# Side-chain replacements in a minibinder against a Chlorobiaceae alpha/beta hydrolase fold protein

The target is an alpha/beta hydrolase fold protein from Chlorobiaceae.

Target sequence: MDQHEPLSTAKFRKYREELLQQSNSSDKAEVKRATYELALMEKSCFIEVNGIVHHYHDSGPKDAARTVLLIHGWDCWWMWWHYVINYLNERGIRTIAYDMRGHGWSDNDPDNHYHIDFFAHDLHDLVIKLQLGKFHIAAFSFGPFVALDYARFHPELIQSMTFFNFGYLPNSAFIQAFATNTITFVFNNLLRKLTWWLPAYMFARLVLAKNTILLHDILIGFKSLGLCAPEAIDQTTRQITAIETTESVPEMVKAVDIPILFVAGEGDAIMTCENTKKLVELTHRGNYVEVPECGHLITVELPETASELIFEQVEACSGH

Starting binder sequence: GEEEAKKAAKEALDEVVRVFRQLIKIPDKDSEEYKATKAAWLDAIANYREKKDVYDIAMLNKLQ

Predicted starting complex, target first:
Amino acid sequence: MDQHEPLSTAKFRKYREELLQQSNSSDKAEVKRATYELALMEKSCFIEVNGIVHHYHDSGPKDAARTVLLIHGWDCWWMWWHYVINYLNERGIRTIAYDMRGHGWSDNDPDNHYHIDFFAHDLHDLVIKLQLGKFHIAAFSFGPFVALDYARFHPELIQSMTFFNFGYLPNSAFIQAFATNTITFVFNNLLRKLTWWLPAYMFARLVLAKNTILLHDILIGFKSLGLCAPEAIDQTTRQITAIETTESVPEMVKAVDIPILFVAGEGDAIMTCENTKKLVELTHRGNYVEVPECGHLITVELPETASELIFEQVEACSGH
Amino acid sequence: GEEEAKKAAKEALDEVVRVFRQLIKIPDKDSEEYKATKAAWLDAIANYREKKDVYDIAMLNKLQ
Repeated sequence: MDQHEPLSTAKFRKYREELLQQSNSSDKAEVKRATYELALMEKSCFIEVNGIVHHYHDSGPKDAARTVLLIHGWDCWWMWWHYVINYLNERGIRTIAYDMRGHGWSDNDPDNHYHIDFFAHDLHDLVIKLQLGKFHIAAFSFGPFVALDYARFHPELIQSMTFFNFGYLPNSAFIQAFATNTITFVFNNLLRKLTWWLPAYMFARLVLAKNTILLHDILIGFKSLGLCAPEAIDQTTRQITAIETTESVPEMVKAVDIPILFVAGEGDAIMTCENTKKLVELTHRGNYVEVPECGHLITVELPETASELIFEQVEACSGH
Repeated sequence: GEEEAKKAAKEALDEVVRVFRQLIKIPDKDSEEYKATKAAWLDAIANYREKKDVYDIAMLNKLQ
């Protein structure tokens, strides 16, 4: 009866059911958002990677000469890339946007392994199973940690990288202790229980962003916390705030011989321009662009600029 | 029609890209040239988003 259904996850099926209801509501804005997401997810696919069912979105020309793999940020998911996906697909570029284990529509790991090396191993298994060959990476915030770890072991597959909102991490014993206990508690015990999008909207508008963000994009971001495993939040927070990470990230940037475009938001209070520049200085293959009127959420604050920067990096580096 | 809206959106987007390229080449962010170019860039973005909304509405109506 149900033995021939395409592979998918319960997270995806529940989300899709809710969108179908919303697409039939009397609220025109809700209908527009739901209709857009239903169309976008037609290219959603599922595959078992290292024993865990993962969601990925595979769109654009099947015979594209150029592929961009999109790696989401902390407490984030594939749909955060929707503007970039549409922009690049319209320009003949294939995009692969996936959900890391324990995020978005991908399953949780039953053994609760959410360390950067596990994410990088998943990425490689995905790349091999999809037979991507050589590709470009674009990564946001937390995503560059995964990209850099992957590049240590598979540099020959990566033609270029574009890093959004990523920089030197001046961690300390205070930050490590504070973030482990406070951020994890707040996200996993307080914010996860909220049914309101309003606190997420206020935080994004007042703290993270310096430009206008549409309600739809706030809703996309807000939904990620409910989809994210609590253990993934805890372990990724510990990794970002670890003193060891302050030392290791500069060394990984020094070691990579792949073109990297670093894109910073001028007003980013989380990953400041100064801290991004500290990493740019460590590689002779690095370029830097600072985007005015932009904070930490560049891909949704100024999606046109973010997308064009990826496109230009891909054009400049596709001769390889 | 939808083709006219698509063309308008594409032309508006080309302008966003063109002005941004000009903006990032200006070294003195306190100069009047930088401030004027940044204002033009933000206006181009607003114009593009308006044209994109018109196109998106046209496509939605066609699909219904």

All structures and effects described here are computed predictions, and none has been measured.

## Step 1: F20L/L60E

Were the binder to take on F20L/L60E, the predicted result would be a large loss of binding. Phe20, in the binder's first helix, rests against target Val289 and Thr305, while Leu60, in the second, has no lasting partner. The variant cannot be placed reliably on the target. Leucine may fill less of this surface than an aromatic ring, although L60E could also contribute. The starting design remains the incumbent, the best design so far.

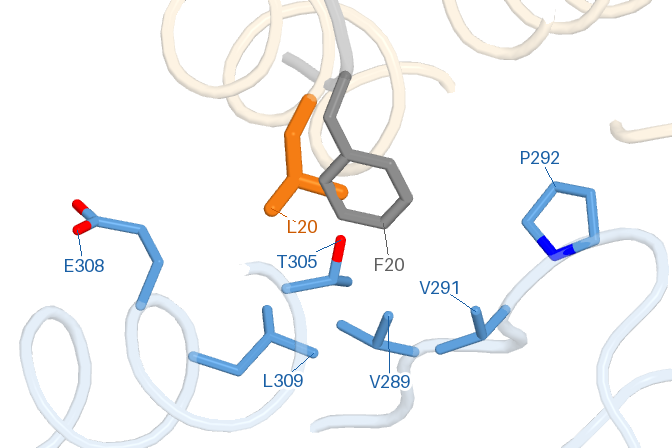
F20L near target Val289, Thr305 and Leu309, with the old side chain in gray, the new one in orange and target residues in blue. Only one of the repeated predictions is pictured each time, with dashes for its possible hydrogen bonds; the text goes by what most predictions agree on, which may be fewer bonds.

## Step 2: L42K/R49M

For L42K/R49M, the computed consequence is a steep drop in complex formation. In the binder's second helix, Leu42 lies against target Glu293, and Arg49 both hydrogen-bonds to the backbone of target Glu301 and forms a salt bridge with Glu304. Methionine can reproduce neither polar interaction, which may explain why no dependable binding arrangement emerges. Both replacements are discarded.

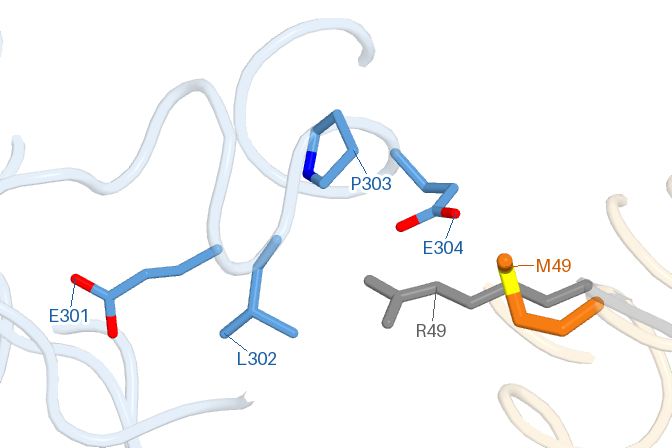
R49M, overlaid on the incumbent's pose, beside target Glu301 and Glu304.

## Step 3: K38E/R49L

If the binder takes on K38E/R49L, its engagement with the target will likely be severely impaired. Binder Lys38, also in the second helix, lies along target Glu293 and pairs with its charge. Glutamate would face that residue with a like charge, while leucine removes the polar group of binder Arg49. Either change could account for the lack of a well-defined complex, and the incumbent stands.

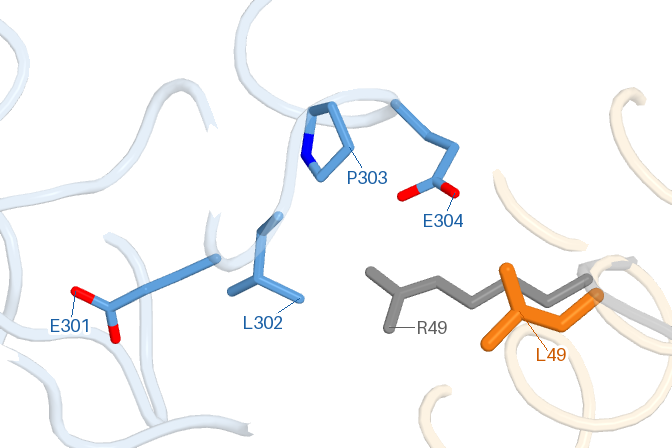
R49L, superimposed on the incumbent's pose, near target Glu301 and Glu304.

## Step 4: K10D/V17P

K10D/V17P is expected to improve binding. Both sites lie in the binder's first helix. Lys10 has no steady partner, and Asp10 comes close to the like charge of target Glu90. Pro17 keeps the contact that valine makes with target Glu308, and binder Leu60 newly meets target Lys32.

These contacts do not readily explain the gain, particularly as proline usually disturbs a helix. A small shift in how the binder sits is possible, but neither replacement can be credited alone. The variant becomes the incumbent.

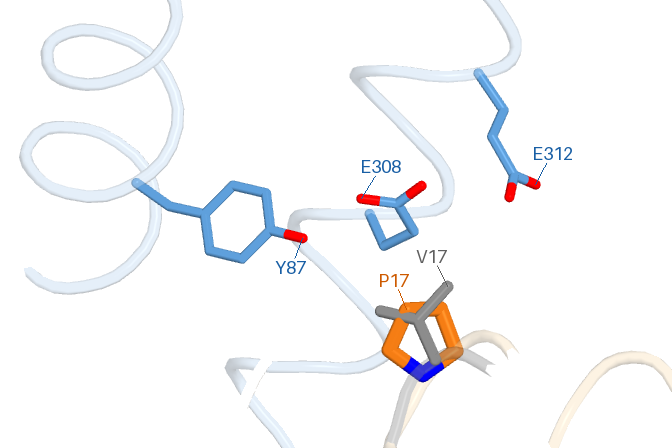
V17P with target Tyr87, Glu308 and Glu312.

## Step 5: Y34H/Y48N

Y34H/Y48N leaves the binder much weaker by prediction. In its second helix, Tyr34 only grazes target Pro292, whereas Tyr48 leans on target Glu304. The variant finds no convincing position. Asparagine offers far less surface than tyrosine, so position 48 is the more plausible cause, though it is not tested alone. Both tyrosines are retained.

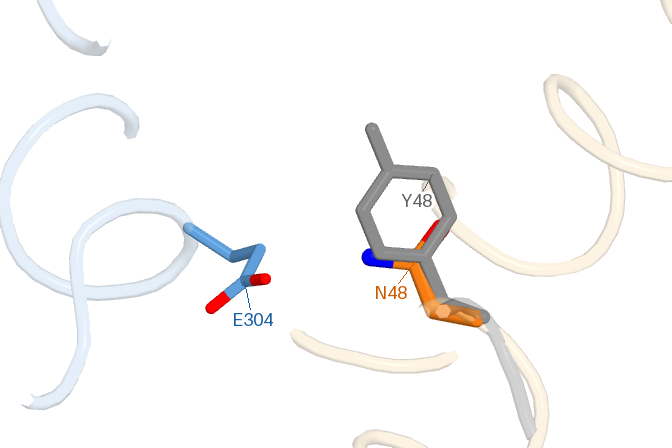
Y48N, overlaid on the incumbent's pose, next to target Glu304.

## Step 6: F20N/L23M

F20N/L23M appears to impair predicted binding severely. In the incumbent, Phe20 covers target Val289, Val291, Thr305 and Leu309, and Leu23, a turn further along the helix, touches target Pro292. The variant's placement is uncertain. Methionine is a fairly conservative substitute for leucine, so the likelier problem is a small, polar asparagine on a largely nonpolar patch. The pair is dropped.

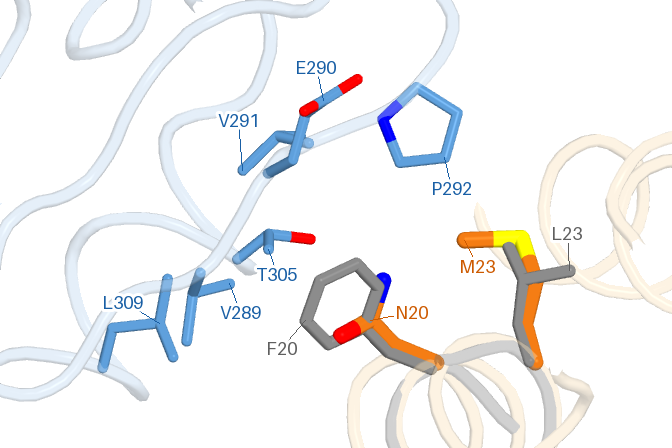
F20N/L23M, laid over the incumbent's pose, with target Val289, Val291, Pro292, Thr305 and Leu309.

## Step 7: Y34F/R49T

Were the binder to adopt Y34F/R49T, the modelled result would be a major loss of binding, with no reliable complex. Y34F removes only a hydroxyl from a residue at the fringe of target Pro292. Threonine, by contrast, is uncharged and probably too short to reach target Glu301 and Glu304 as binder Arg49 does, making it the stronger suspect. The incumbent is unchanged.

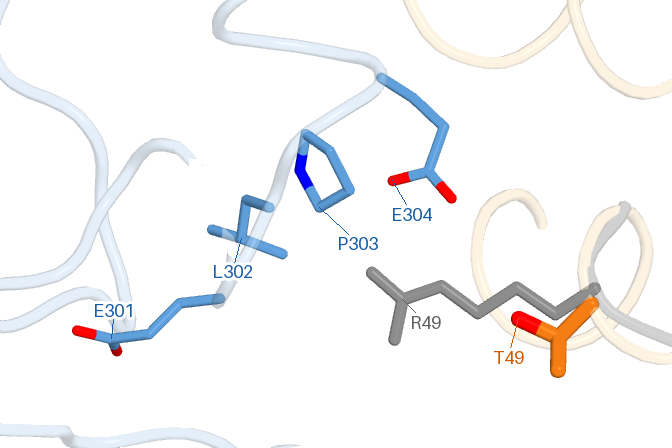
R49T, superimposed on the incumbent's pose, near target Glu301 and Glu304.

## Step 8: W41H/R49Y

W41H/R49Y brings a sharp fall in predicted complex formation. Trp41, in the binder's second helix, spreads across target Val291, Pro292, Leu302 and Thr305, a surface that the smaller, more polar histidine would cover poorly. Tyrosine at binder position 49 can donate a hydrogen bond but cannot form the salt bridge with target Glu304. No trustworthy arrangement is found to separate these explanations, and neither replacement is kept.

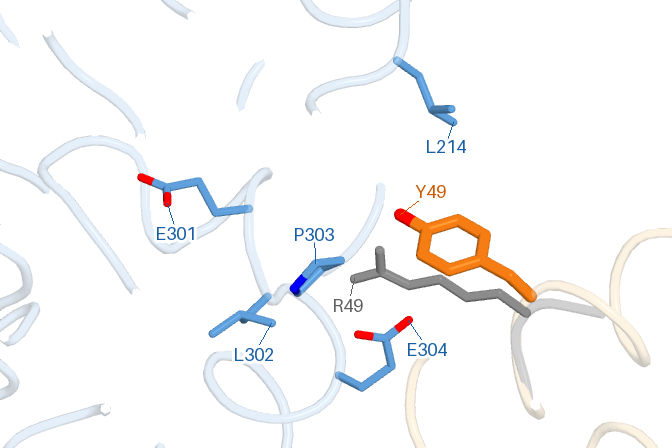
R49Y, overlaid on the incumbent's pose, with target Leu214, Glu301 and Glu304.

## Step 9: I24Q/D53E

If the binder takes on I24Q/D53E, its engagement with the target will likely be enhanced. In the first helix, Ile24 brushes target Glu290, and Gln24 makes similarly marginal contact with target Val289. In the second, Asp53 has no lasting partner, but Glu53 forms a salt bridge with target Lys32. The extra methylene plausibly brings the carboxylate within reach, although I24Q may share in the gain. Both are carried forward in the new incumbent.

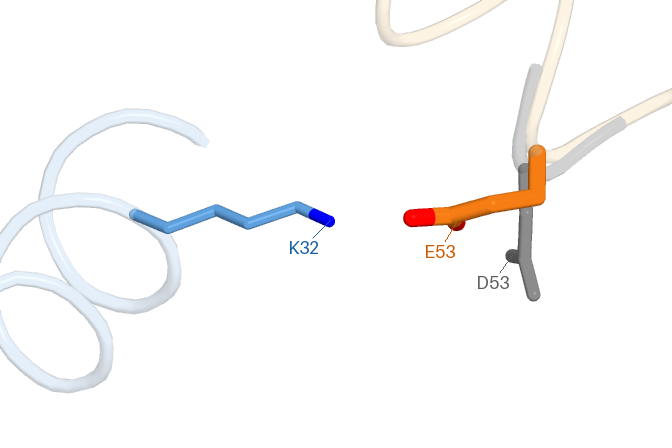
D53E beside target Lys32.

## Step 10: F20L/R49L

F20L/R49L is expected to weaken binding greatly. The binder gives up both the ring that lies on target Val289, Thr305 and Leu309 and the arginine that holds target Glu301 and Glu304, and it no longer settles into a clear position. The result echoes steps 1 and 3, suggesting that hydrophobicity alone suffices at neither site. The incumbent is retained.

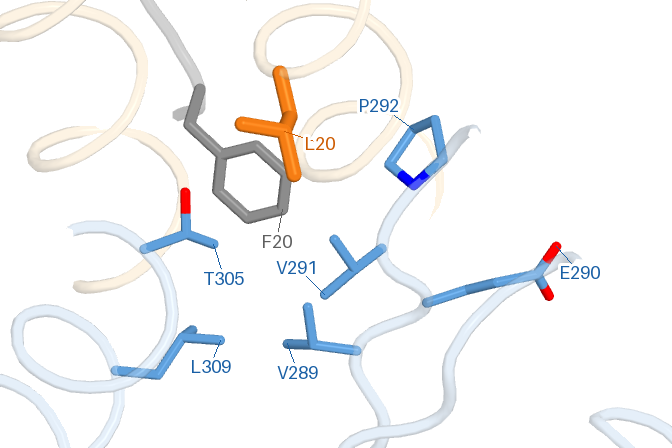
F20L among target Val289, Val291, Thr305 and Leu309.

## Step 11: D30N/D43A

D30N/D43A leaves the binder about equally good in the prediction. Position 30 lies in the binder's loop and position 43 in its second helix, and neither holds a steady contact with the target before or after. These acidic groups therefore seem dispensable for binding. With no advantage, the pair is not adopted.

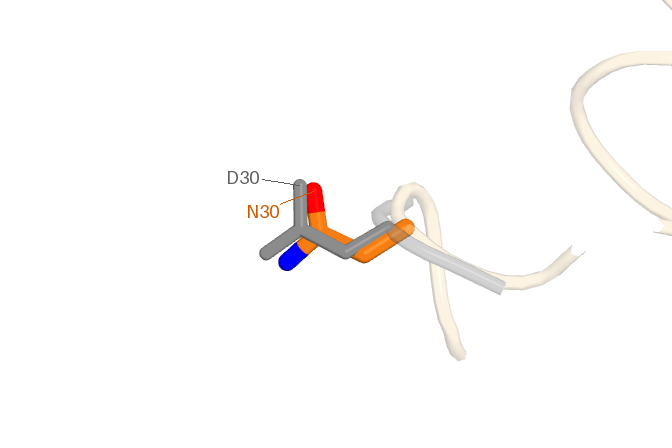
D30N, with no target residue close enough to be drawn.

## Step 12: P17R/L23A

P17R/L23A appears to impair binding in the modelled complex. Binder Arg17 keeps proline's contact with target Glu308 and adds a salt bridge to it, but also approaches the like charge of target Arg91. Ala23 loses leucine's light touch on target Pro292.

Elsewhere, binder Gln24 gains a hydrogen bond to the backbone of target Glu290, binder Tyr34 gains one to Glu266, and binder Arg49 settles against Glu304. However, binder Leu13, Arg21 and Trp41 lose their contacts with target Glu304, Glu308 and Val291, respectively. The new salt bridge may thus merely displace that of Arg21 while packing suffers. The incumbent stays.

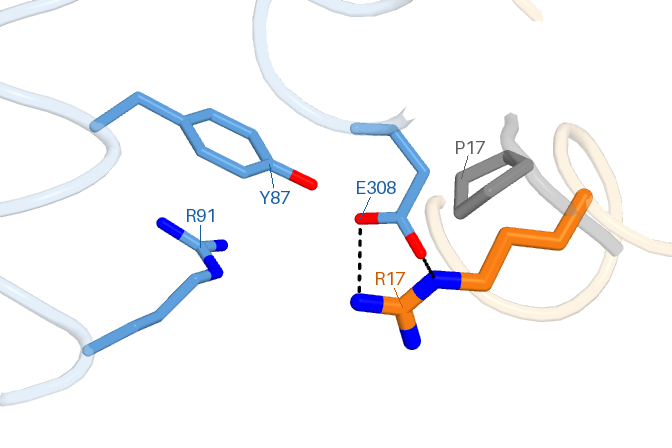
P17R with target Tyr87, Arg91 and Glu308.

## Step 13: L42K/E53R

Were the binder to acquire L42K/E53R, the predicted result would be a loss of binding. Binder Lys42 preserves leucine's contact with target Glu293, adds a salt bridge to it and hydrogen-bonds to target Asn211. Binder Arg53, however, loses the pairing with target Lys32, which may outweigh those additions. That Lys42 is accommodated here also points to R49M as the main difficulty in step 2. Neither replacement is carried forward.

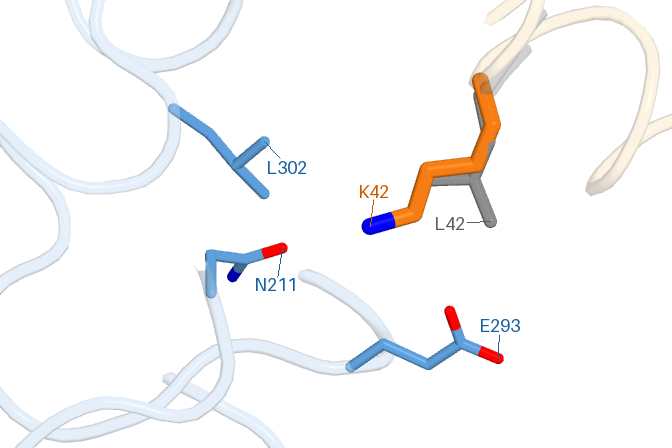
L42K near target Asn211, Glu293 and Leu302.

## Step 14: P17M/E53L

The computed consequence of P17M/E53L is a decline in complex formation. Binder Met17 still lies against target Glu308, but Leu53 cannot pair with target Lys32. Binder Gln24 gains a hydrogen bond to the backbone of target Glu290, and binder Lys29 a salt bridge to Glu266. Meanwhile, binder Arg21 loses its salt bridge to target Glu308, Lys38 its contact with Pro292, and Trp41 its hydrogen bond to Thr305. Either the missing carboxylate or a rearrangement on removing proline could be responsible. The incumbent stands.

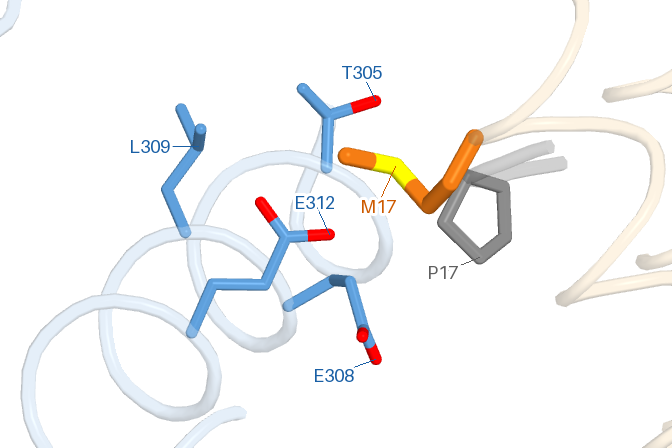
P17M with target Thr305, Glu308, Leu309 and Glu312.

## The resulting design

The best design overall is that of step 9, which carries K10D/V17P/I24Q/D53E. It is predicted to bind better than the starting design, and its interface is modelled with confidence.

Final binder sequence: GEEEAKKAADEALDEVPRVFRQLQKIPDKDSEEYKATKAAWLDAIANYREKKEVYDIAMLNKLQ

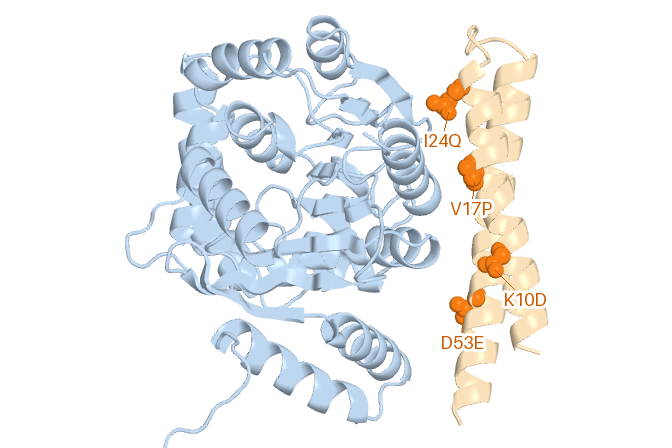
The final complex, with the target in pale blue, the binder in pale orange and side chains that differ from the start as orange spheres.

## What the target wants from a binder

The predictions favor large aromatic side chains at binder positions 20 and 41, where phenylalanine and tryptophan cover the patch formed by target Val289, Val291, Pro292, Leu302, Thr305 and Leu309. Binder Leu13 and Tyr48 add packing against target Glu304, with Leu13 also reaching Tyr87, and binder Leu42 lies against target Glu293.

Around this core, they favor positive charges facing the target's glutamates: binder Arg49 at Glu304 and the Glu301 backbone, Arg21 at Glu308 and Glu312, Lys38 at Glu293, and Lys29 at Glu290. Target Lys32 calls for the opposite charge, on a side chain as long as glutamate at binder position 53. Proline is favored at position 17, for reasons that remain unclear.

The predictions argue against shrinking the aromatics at 20, 41 and 48, replacing Arg49 with a neutral residue, reversing the charge at 38 or removing the carboxylate at 53. Extra salt bridges do not ensure a predicted gain when established contacts are lost. Because every replacement is made in a pair, these preferences are inferences, best supported at positions 20 and 49, where different pairings give the same outcome.